# Mutations at the interface of a nanobody and a TetR/AcrR regulator domain

A phenylalanine on one of the target's helices lies against all three CDR loops of the starting nanobody, with hydrophobic and charged side chains nearby. The target is the C-terminal ligand-binding domain of a TetR/AcrR family transcriptional regulator from Actinomycetes. All structures and binding effects described here are computed, not measured.

Target: MPDGGTYEADLRAFLAATFALGSRPQVVELLRALMAEAQINAAFGERFRETFLAQRRAALGTIVERAVARGELPSGLTSQTVIDIVFGTLWYRVLAAHRPVDQALIDELVTVLTTRRQS

Starting nanobody: QVQLVESGGGLVQAGGSLKVSCAASGRTSDIVLTAWFRQAPGKEREFVSGIFSSGRTAYADSVKGRFTISRDNTKNTVSLQMDSLKPEDTAVYYCAALDLDLFTLDFDDLLVYWGQGTQVTVSS

Predicted structure:
Amino acid sequence: MPDGGTYEADLRAFLAATFALGSRPQVVELLRALMAEAQINAAFGERFRETFLAQRRAALGTIVERAVARGELPSGLTSQTVIDIVFGTLWYRVLAAHRPVDQALIDELVTVLTTRRQS
Amino acid sequence: QVQLVESGGGLVQAGGSLKVSCAASGRTSDIVLTAWFRQAPGKEREFVSGIFSSGRTAYADSVKGRFTISRDNTKNTVSLQMDSLKPEDTAVYYCAALDLDLFTLDFDDLLVYWGQGTQVTVSS
Repeated sequence: MPDGGTYEADLRAFLAATFALGSRPQVVELLRALMAEAQINAAFGERFRETFLAQRRAALGTIVERAVARGELPSGLTSQTVIDIVFGTLWYRVLAAHRPVDQALIDELVTVLTTRRQS
Repeated sequence: QVQLVESGGGLVQAGGSLKVSCAASGRTSDIVLTAWFRQAPGKEREFVSGIFSSGRTAYADSVKGRFTISRDNTKNTVSLQMDSLKPEDTAVYYCAALDLDLFTLDFDDLLVYWGQGTQVTVSS
């Protein structure tokens, strides 16, 4: 009897909301500018990491910790690794590759991060 | 509380130049970025240019080399010099500001303060 969301549903909703920012031109150029300033202005960078970046990571952390408690996290993944894969992929696409953060990427990340092996 | 007031919009022929200015008043000491956005009819608002409190500048690719953002700290004013204007630059230009103490967690609302906008029209 289902009583709530699943890890896959929660993760997909989070990625859809978070990655939508990476697909909008007005947001992407601003995000690049903010991250660049964070690298060269220590006070700005500390506050940006402690506010914007930390809160996004904490939100995903909540989803993953629920998945751990429910036994839904695939074996061989830690909470920290899931979080790093998600945000590492986002920032690589935005900052280095300048490639779209699109639905195909979301679908592949959900598959990789939720697929459980069967014996 | 910060108030932003734009000025300097108008009508100009293609290839011409125009300068828009943004005067900030109120509690401005915590503003870390002042930026220009623009919105053409039926289009999403888009980033144009920004200047950080450090003095570092950023530009959208579409305006790089044609637009120059600058700040006059004595007048608490940020200006955008727009050269080599094209009809596709026609838009309402908005001044906006980021205050890290008021930095919102909403993905759709990264900037806290906005002006009312000034119209720039580039005729062919």

Numbering is sequential along each chain, without an antibody scheme. Residues belong to the nanobody unless marked as the target's. Each design is made from, and compared with, the best so far, called the working design.

## L100K and T104S

These CDR3 mutations improve predicted binding and are carried forward. L100 lies against target F44 and R47, whereas lysine keeps only R47, bringing like charges together. Position 104 trades one marginal contact for another. The benefit may be indirect, as F103 gains target F44 and F107 gains target V27 and L30.

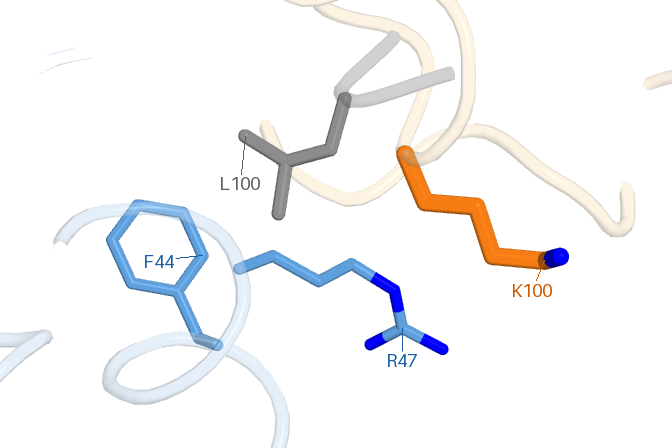
L100K beside target F44 and R47, with the old side chain gray, the new one orange and target residues blue. These views use one predicted model apiece and draw its polar contacts as dashes; the text goes by what most predictions agree on, which may be fewer bonds.

## S29D, V32A, L105I and D109E

Predicted binding is essentially unchanged, and the working design stays. Positions 29 and 109 make no lasting contact, alanine at 32 still reaches target F44, and isoleucine preserves the backbone hydrogen bond from 105 to target R56.

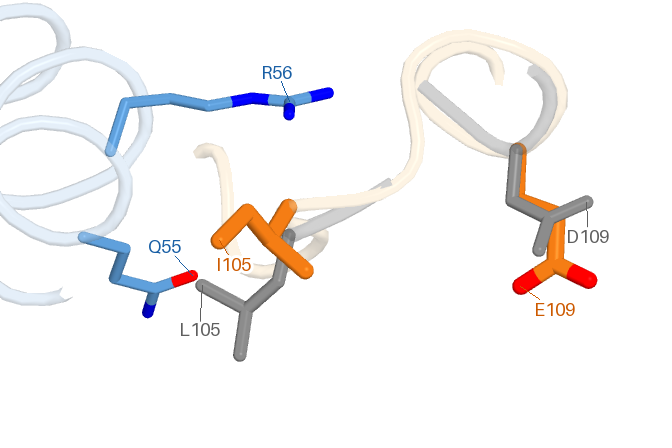
L105I and D109E, with target Q55 and R56.

## L33I, S54Y, L105F and F107T

This design ranks far worse and cannot be placed reliably on the target. S54Y replaces a small hydrogen-bond partner of target E37 with a ring, while F107T shrinks a side chain that covers target L21, V27, L30 and L31. Either could contribute, but neither is isolated.

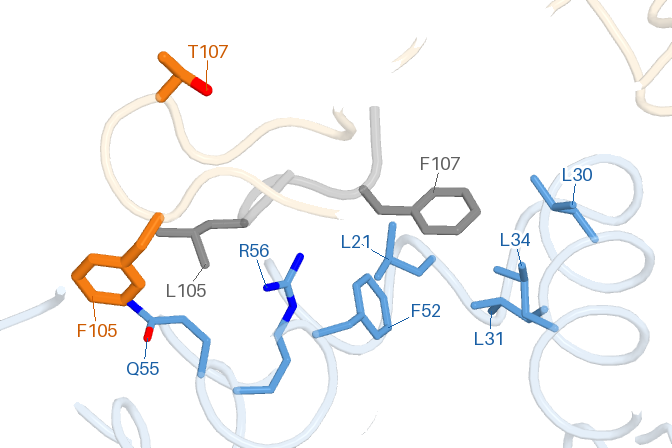
L105F and F107T laid onto the earlier pose, near target L21, L30, Q55 and R56.

## R56Y, A58R, L105R and F107W

The modelled interaction gets much weaker. In CDR2, tyrosine cannot keep R56's salt bridge to target E37, and in CDR3, R105 loses the backbone bond to target R56. The pose shifts, with W107 leaving target V27, L30 and L31 and reaching target T18 and W91, perhaps because tryptophan is too bulky.

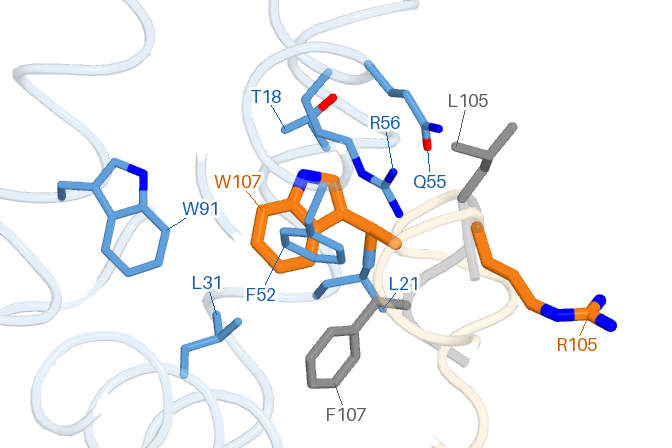
F107W and L105R among target T18, L21, Q55, R56 and W91.

## L33P and F103E

Together these are expected to hurt badly, and no dependable complex emerges. F103 rests against target F44, R47, F48 and T51, a partly aromatic surface where a carboxylate would probably be costly to bury. Proline may also distort CDR1.

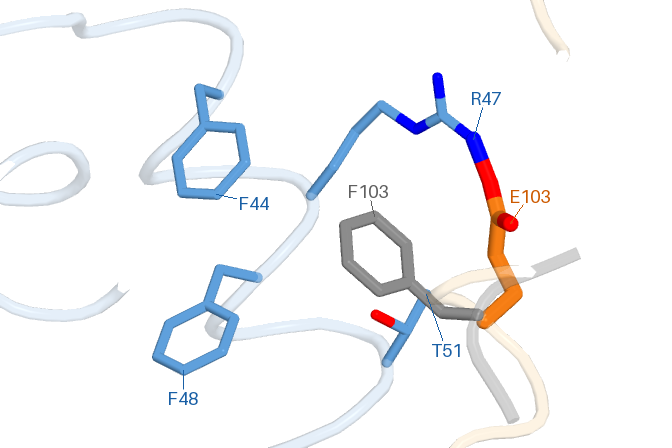
F103E beside target F44, R47, F48 and T51.

## L33A and L110T

Predicted binding is greatly reduced, again with an uncertain pose. L33 only grazes target L30 and L34, and L110 target L34 and F52, so direct contacts explain little. Every design altering L33 has fared badly, suggesting a role in supporting the loops, although it never changes alone.

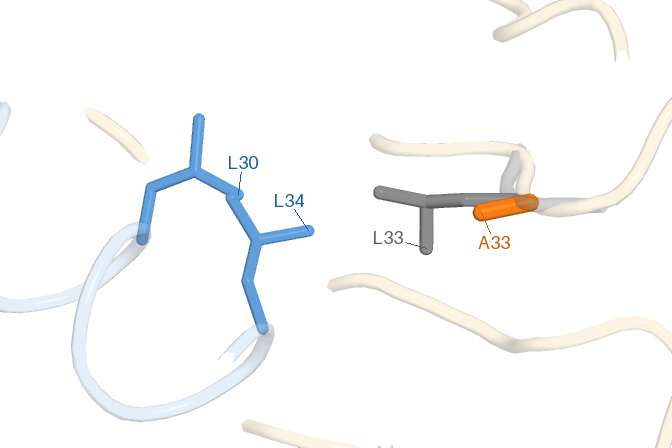
L33A laid onto the earlier pose, with target L30 and L34.

## S54N, A58S, L105S and D108E

This combination ranks worse. N54 keeps the hydrogen bond to target E37, but S105 loses the backbone bond to target R56, and the longer E108 loses the salt bridge to target R24. F103 also leaves target F44, so several losses may add up.

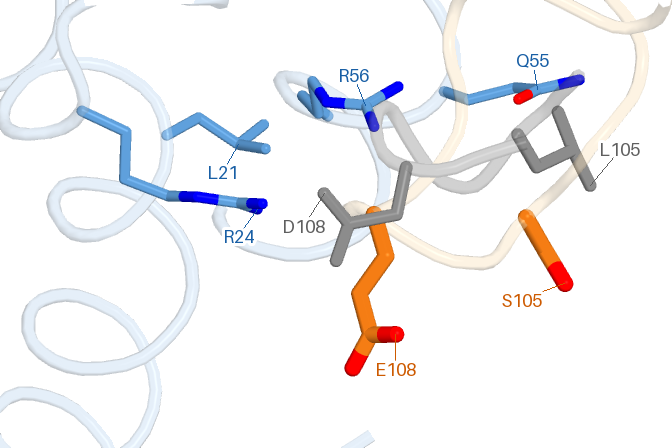
L105S and D108E, with target L21, R24, Q55 and R56.

## D101G, L102F, F103T and L105G

The modelled interaction gets stronger, making this the working design. Position 102, previously without a steady contact, takes over from 103 in placing a ring against target F44, R47 and F48. G101 and F102 form backbone hydrogen bonds with target R47, as T103 and G105 do with target Q55, while D108 loses its salt bridge. The glycines may let CDR3 settle closer to the helix, but the credit belongs to the set.

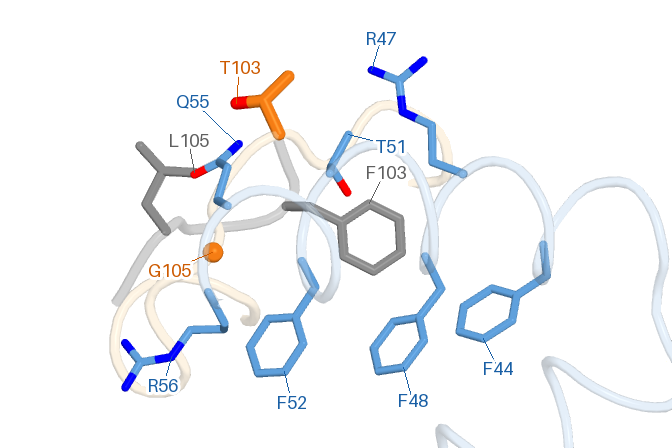
F103T and L105G along target F44, R47, F48, Q55 and R56.

## L98Y and D106E

Predicted binding falls sharply. L98 lies against target F44, whereas tyrosine merely brushes target F52, and position 106 stays peripheral. F102 and T103 lose their backbone bonds to target R47 and Q55, suggesting that CDR3 is displaced, possibly by the larger ring.

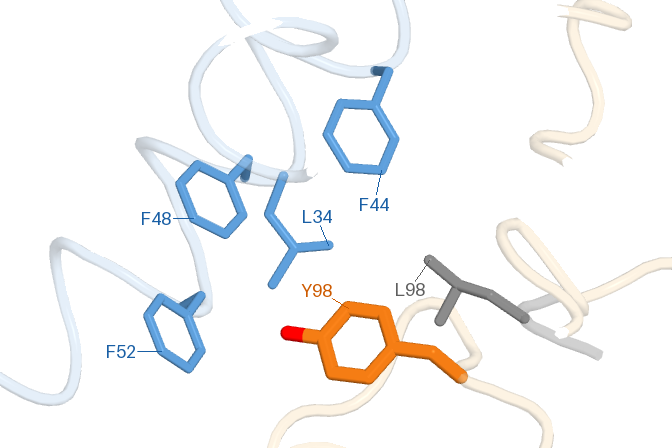
L98Y near target L34, F44, F48 and F52.

## T103N and L110M

This pair ranks about the same and is not kept. N103 still hydrogen-bonds to target Q55, M110 extends from target F52 to target L34 and F48, and D108 regains target R24. The added contacts bring no evident advantage.

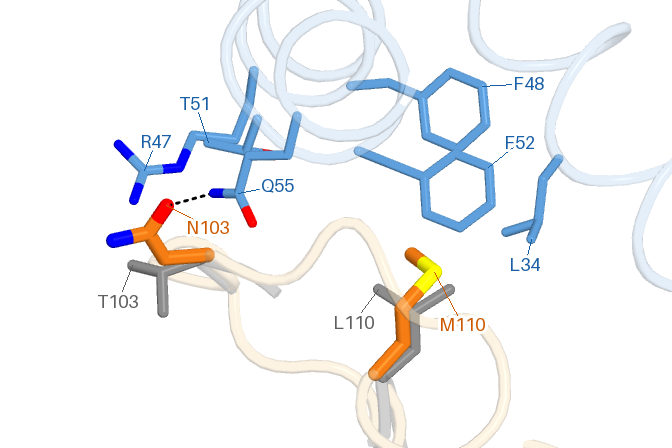
T103N and L110M, with target L34, F48, T51, F52 and Q55.

## R56S

R56S leaves predicted binding about level, so arginine stays. Serine replaces the salt bridge to target E37 with a hydrogen bond and gives up target I40. A neutral polar partner apparently suffices here.

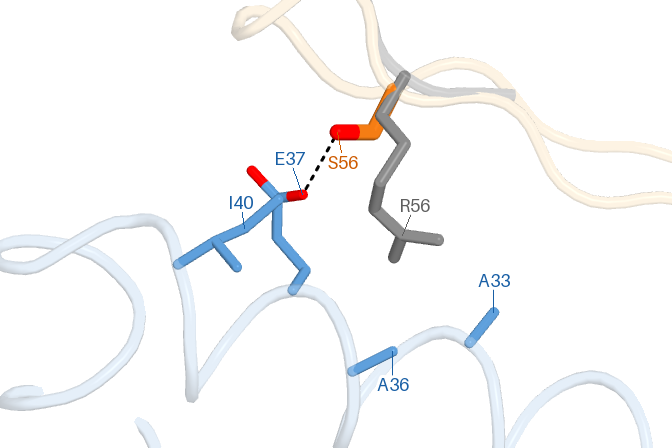
R56S near target A33, A36, E37 and I40.

## F107I

F107I is expected to help and enters the working design. Isoleucine retains target V27, L30, L31 and F52 and adds target L21. D108 recovers its salt bridge to target R24, and L110 reaches target L34. A compact, branched side chain seems to fit this largely aliphatic patch better than a ring.

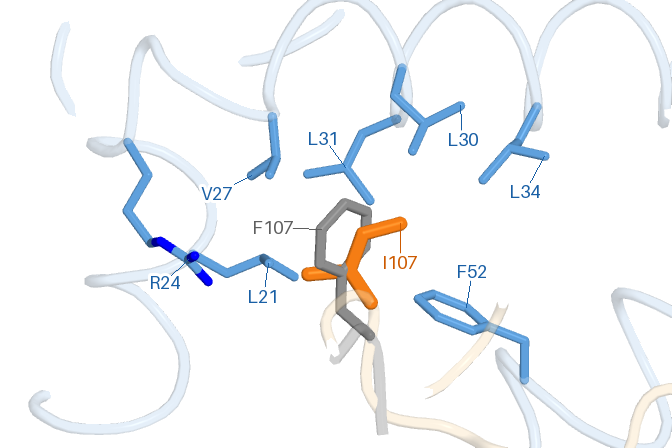
F107I among target L21, V27, L30, L31 and F52.

## F102L

With F102L, predicted binding is reduced. Leucine still meets target F44, R47 and F48, but its backbone bond moves from target R47 to target T51, and T103 loses its bond to target Q55. The ring probably fits its aromatic neighbours better and holds the loop in register.

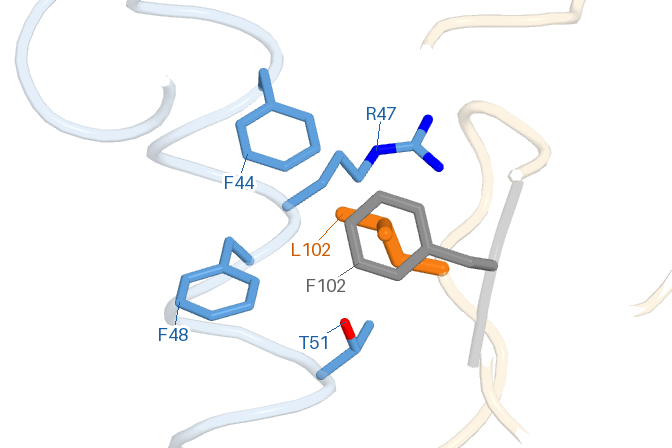
F102L against target F44, R47, F48 and T51.

## F52M, R56Y, A58F and D106I

These mutations rank far worse, leaving the binding mode unresolved. The nanobody's F52 spans target A33, L34, E37 and F44, a surface that flexible methionine may cover poorly. Added rings at 56 and 58 could also crowd CDR2.

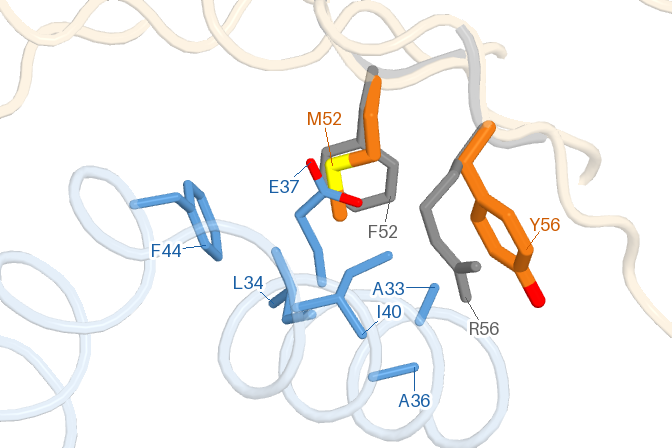
F52M and R56Y laid onto the earlier pose, near target A33, L34, E37 and F44.

## T103M and S104T

The modelled interaction weakens greatly. M103 loses threonine's backbone bond to target Q55, while position 104 remains marginal. G101 and F102 lose their bonds to target R47, and F102 leaves target F44. This loop conformation may need a small polar residue at 103, though S104T could contribute.

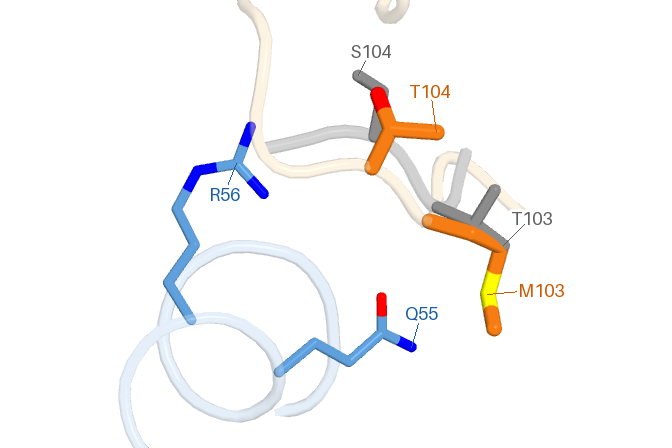
T103M and S104T near target Q55 and R56, with the old binder laid onto the new pose.

## V32A, G101D, F102L and I107F

This set is expected to hurt. A32 retains target F44, but D101 loses the backbone bond to target R47, and L102 again bonds to target T51 instead. F107 meets the same residues as isoleucine, while L110 loses target L34. The result agrees with the single mutations at 102 and 107.

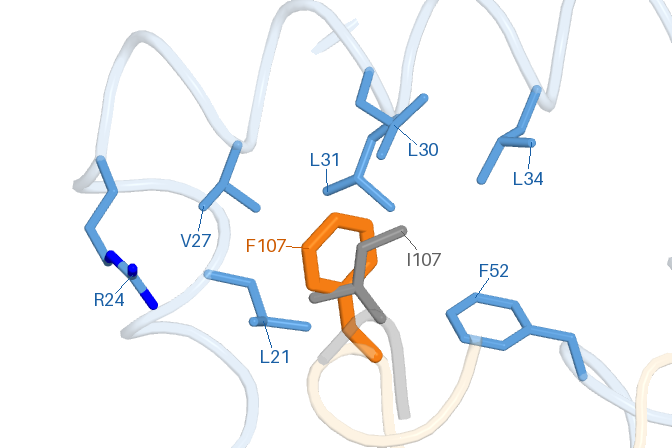
I107F among target L21, V27, L30, L31 and F52.

## F52S, L98V, S104N and G105E

Predicted binding is much reduced. S52 exchanges broad hydrophobic contact for a hydrogen bond to target E37, V98 moves from target F44 to target L34, and E105 loses the backbone bond to target Q55. Framework contacts with target Q26 and L30 also disappear, consistent with a wider loss of fit.

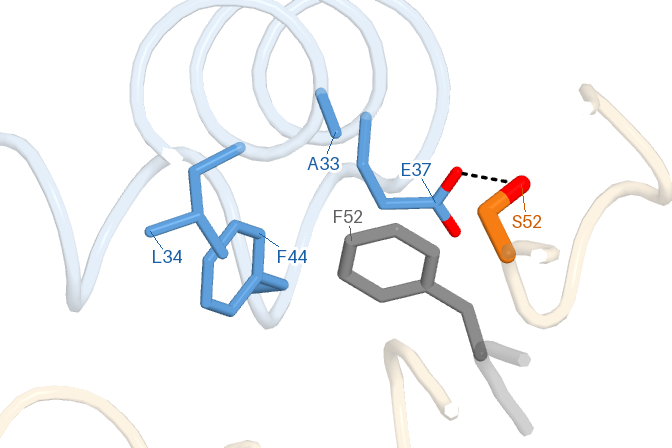
F52S beside target A33, L34, E37 and F44.

## The final design and the target's preferences

The best design overall carries L100K, D101G, L102F, F103T, T104S, L105G and F107I, all in CDR3. It ranks far better than the start, and its interface is predicted with confidence.

Final nanobody: QVQLVESGGGLVQAGGSLKVSCAASGRTSDIVLTAWFRQAPGKEREFVSGIFSSGRTAYADSVKGRFTISRDNTKNTVSLQMDSLKPEDTAVYYCAALDKGFTSGDIDDLLVYWGQGTQVTVSS

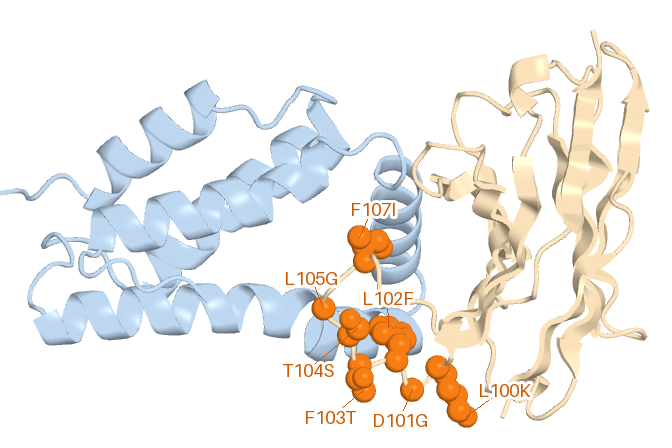
The final complex, with the target pale blue, the nanobody pale orange and the changed side chains as orange spheres.

The predictions favor hydrophobic cover of two patches. V32, F52, L98 and F102 surround target F44, with phenylalanine preferred to leucine at 102. At 107, isoleucine is preferred to phenylalanine against target L21, V27, L30 and L31. Between these positions, they favor glycines at 101 and 105 and a small polar residue at 103, in a loop that makes backbone hydrogen bonds with target R47, Q55 and R56.

Target E37 is served by polar groups at 54 and 56, with no apparent need for a positive charge. D108 pairs with target R24, though this bridge does not consistently track the ranking, and framework F37, E44, E46 and F47 cover the region from target Q26 to L30. The changes to avoid, judged only from combined mutations, are replacing L33 or the nanobody's F52, adding bulk at 98 or 107, and putting methionine or glutamate at 103.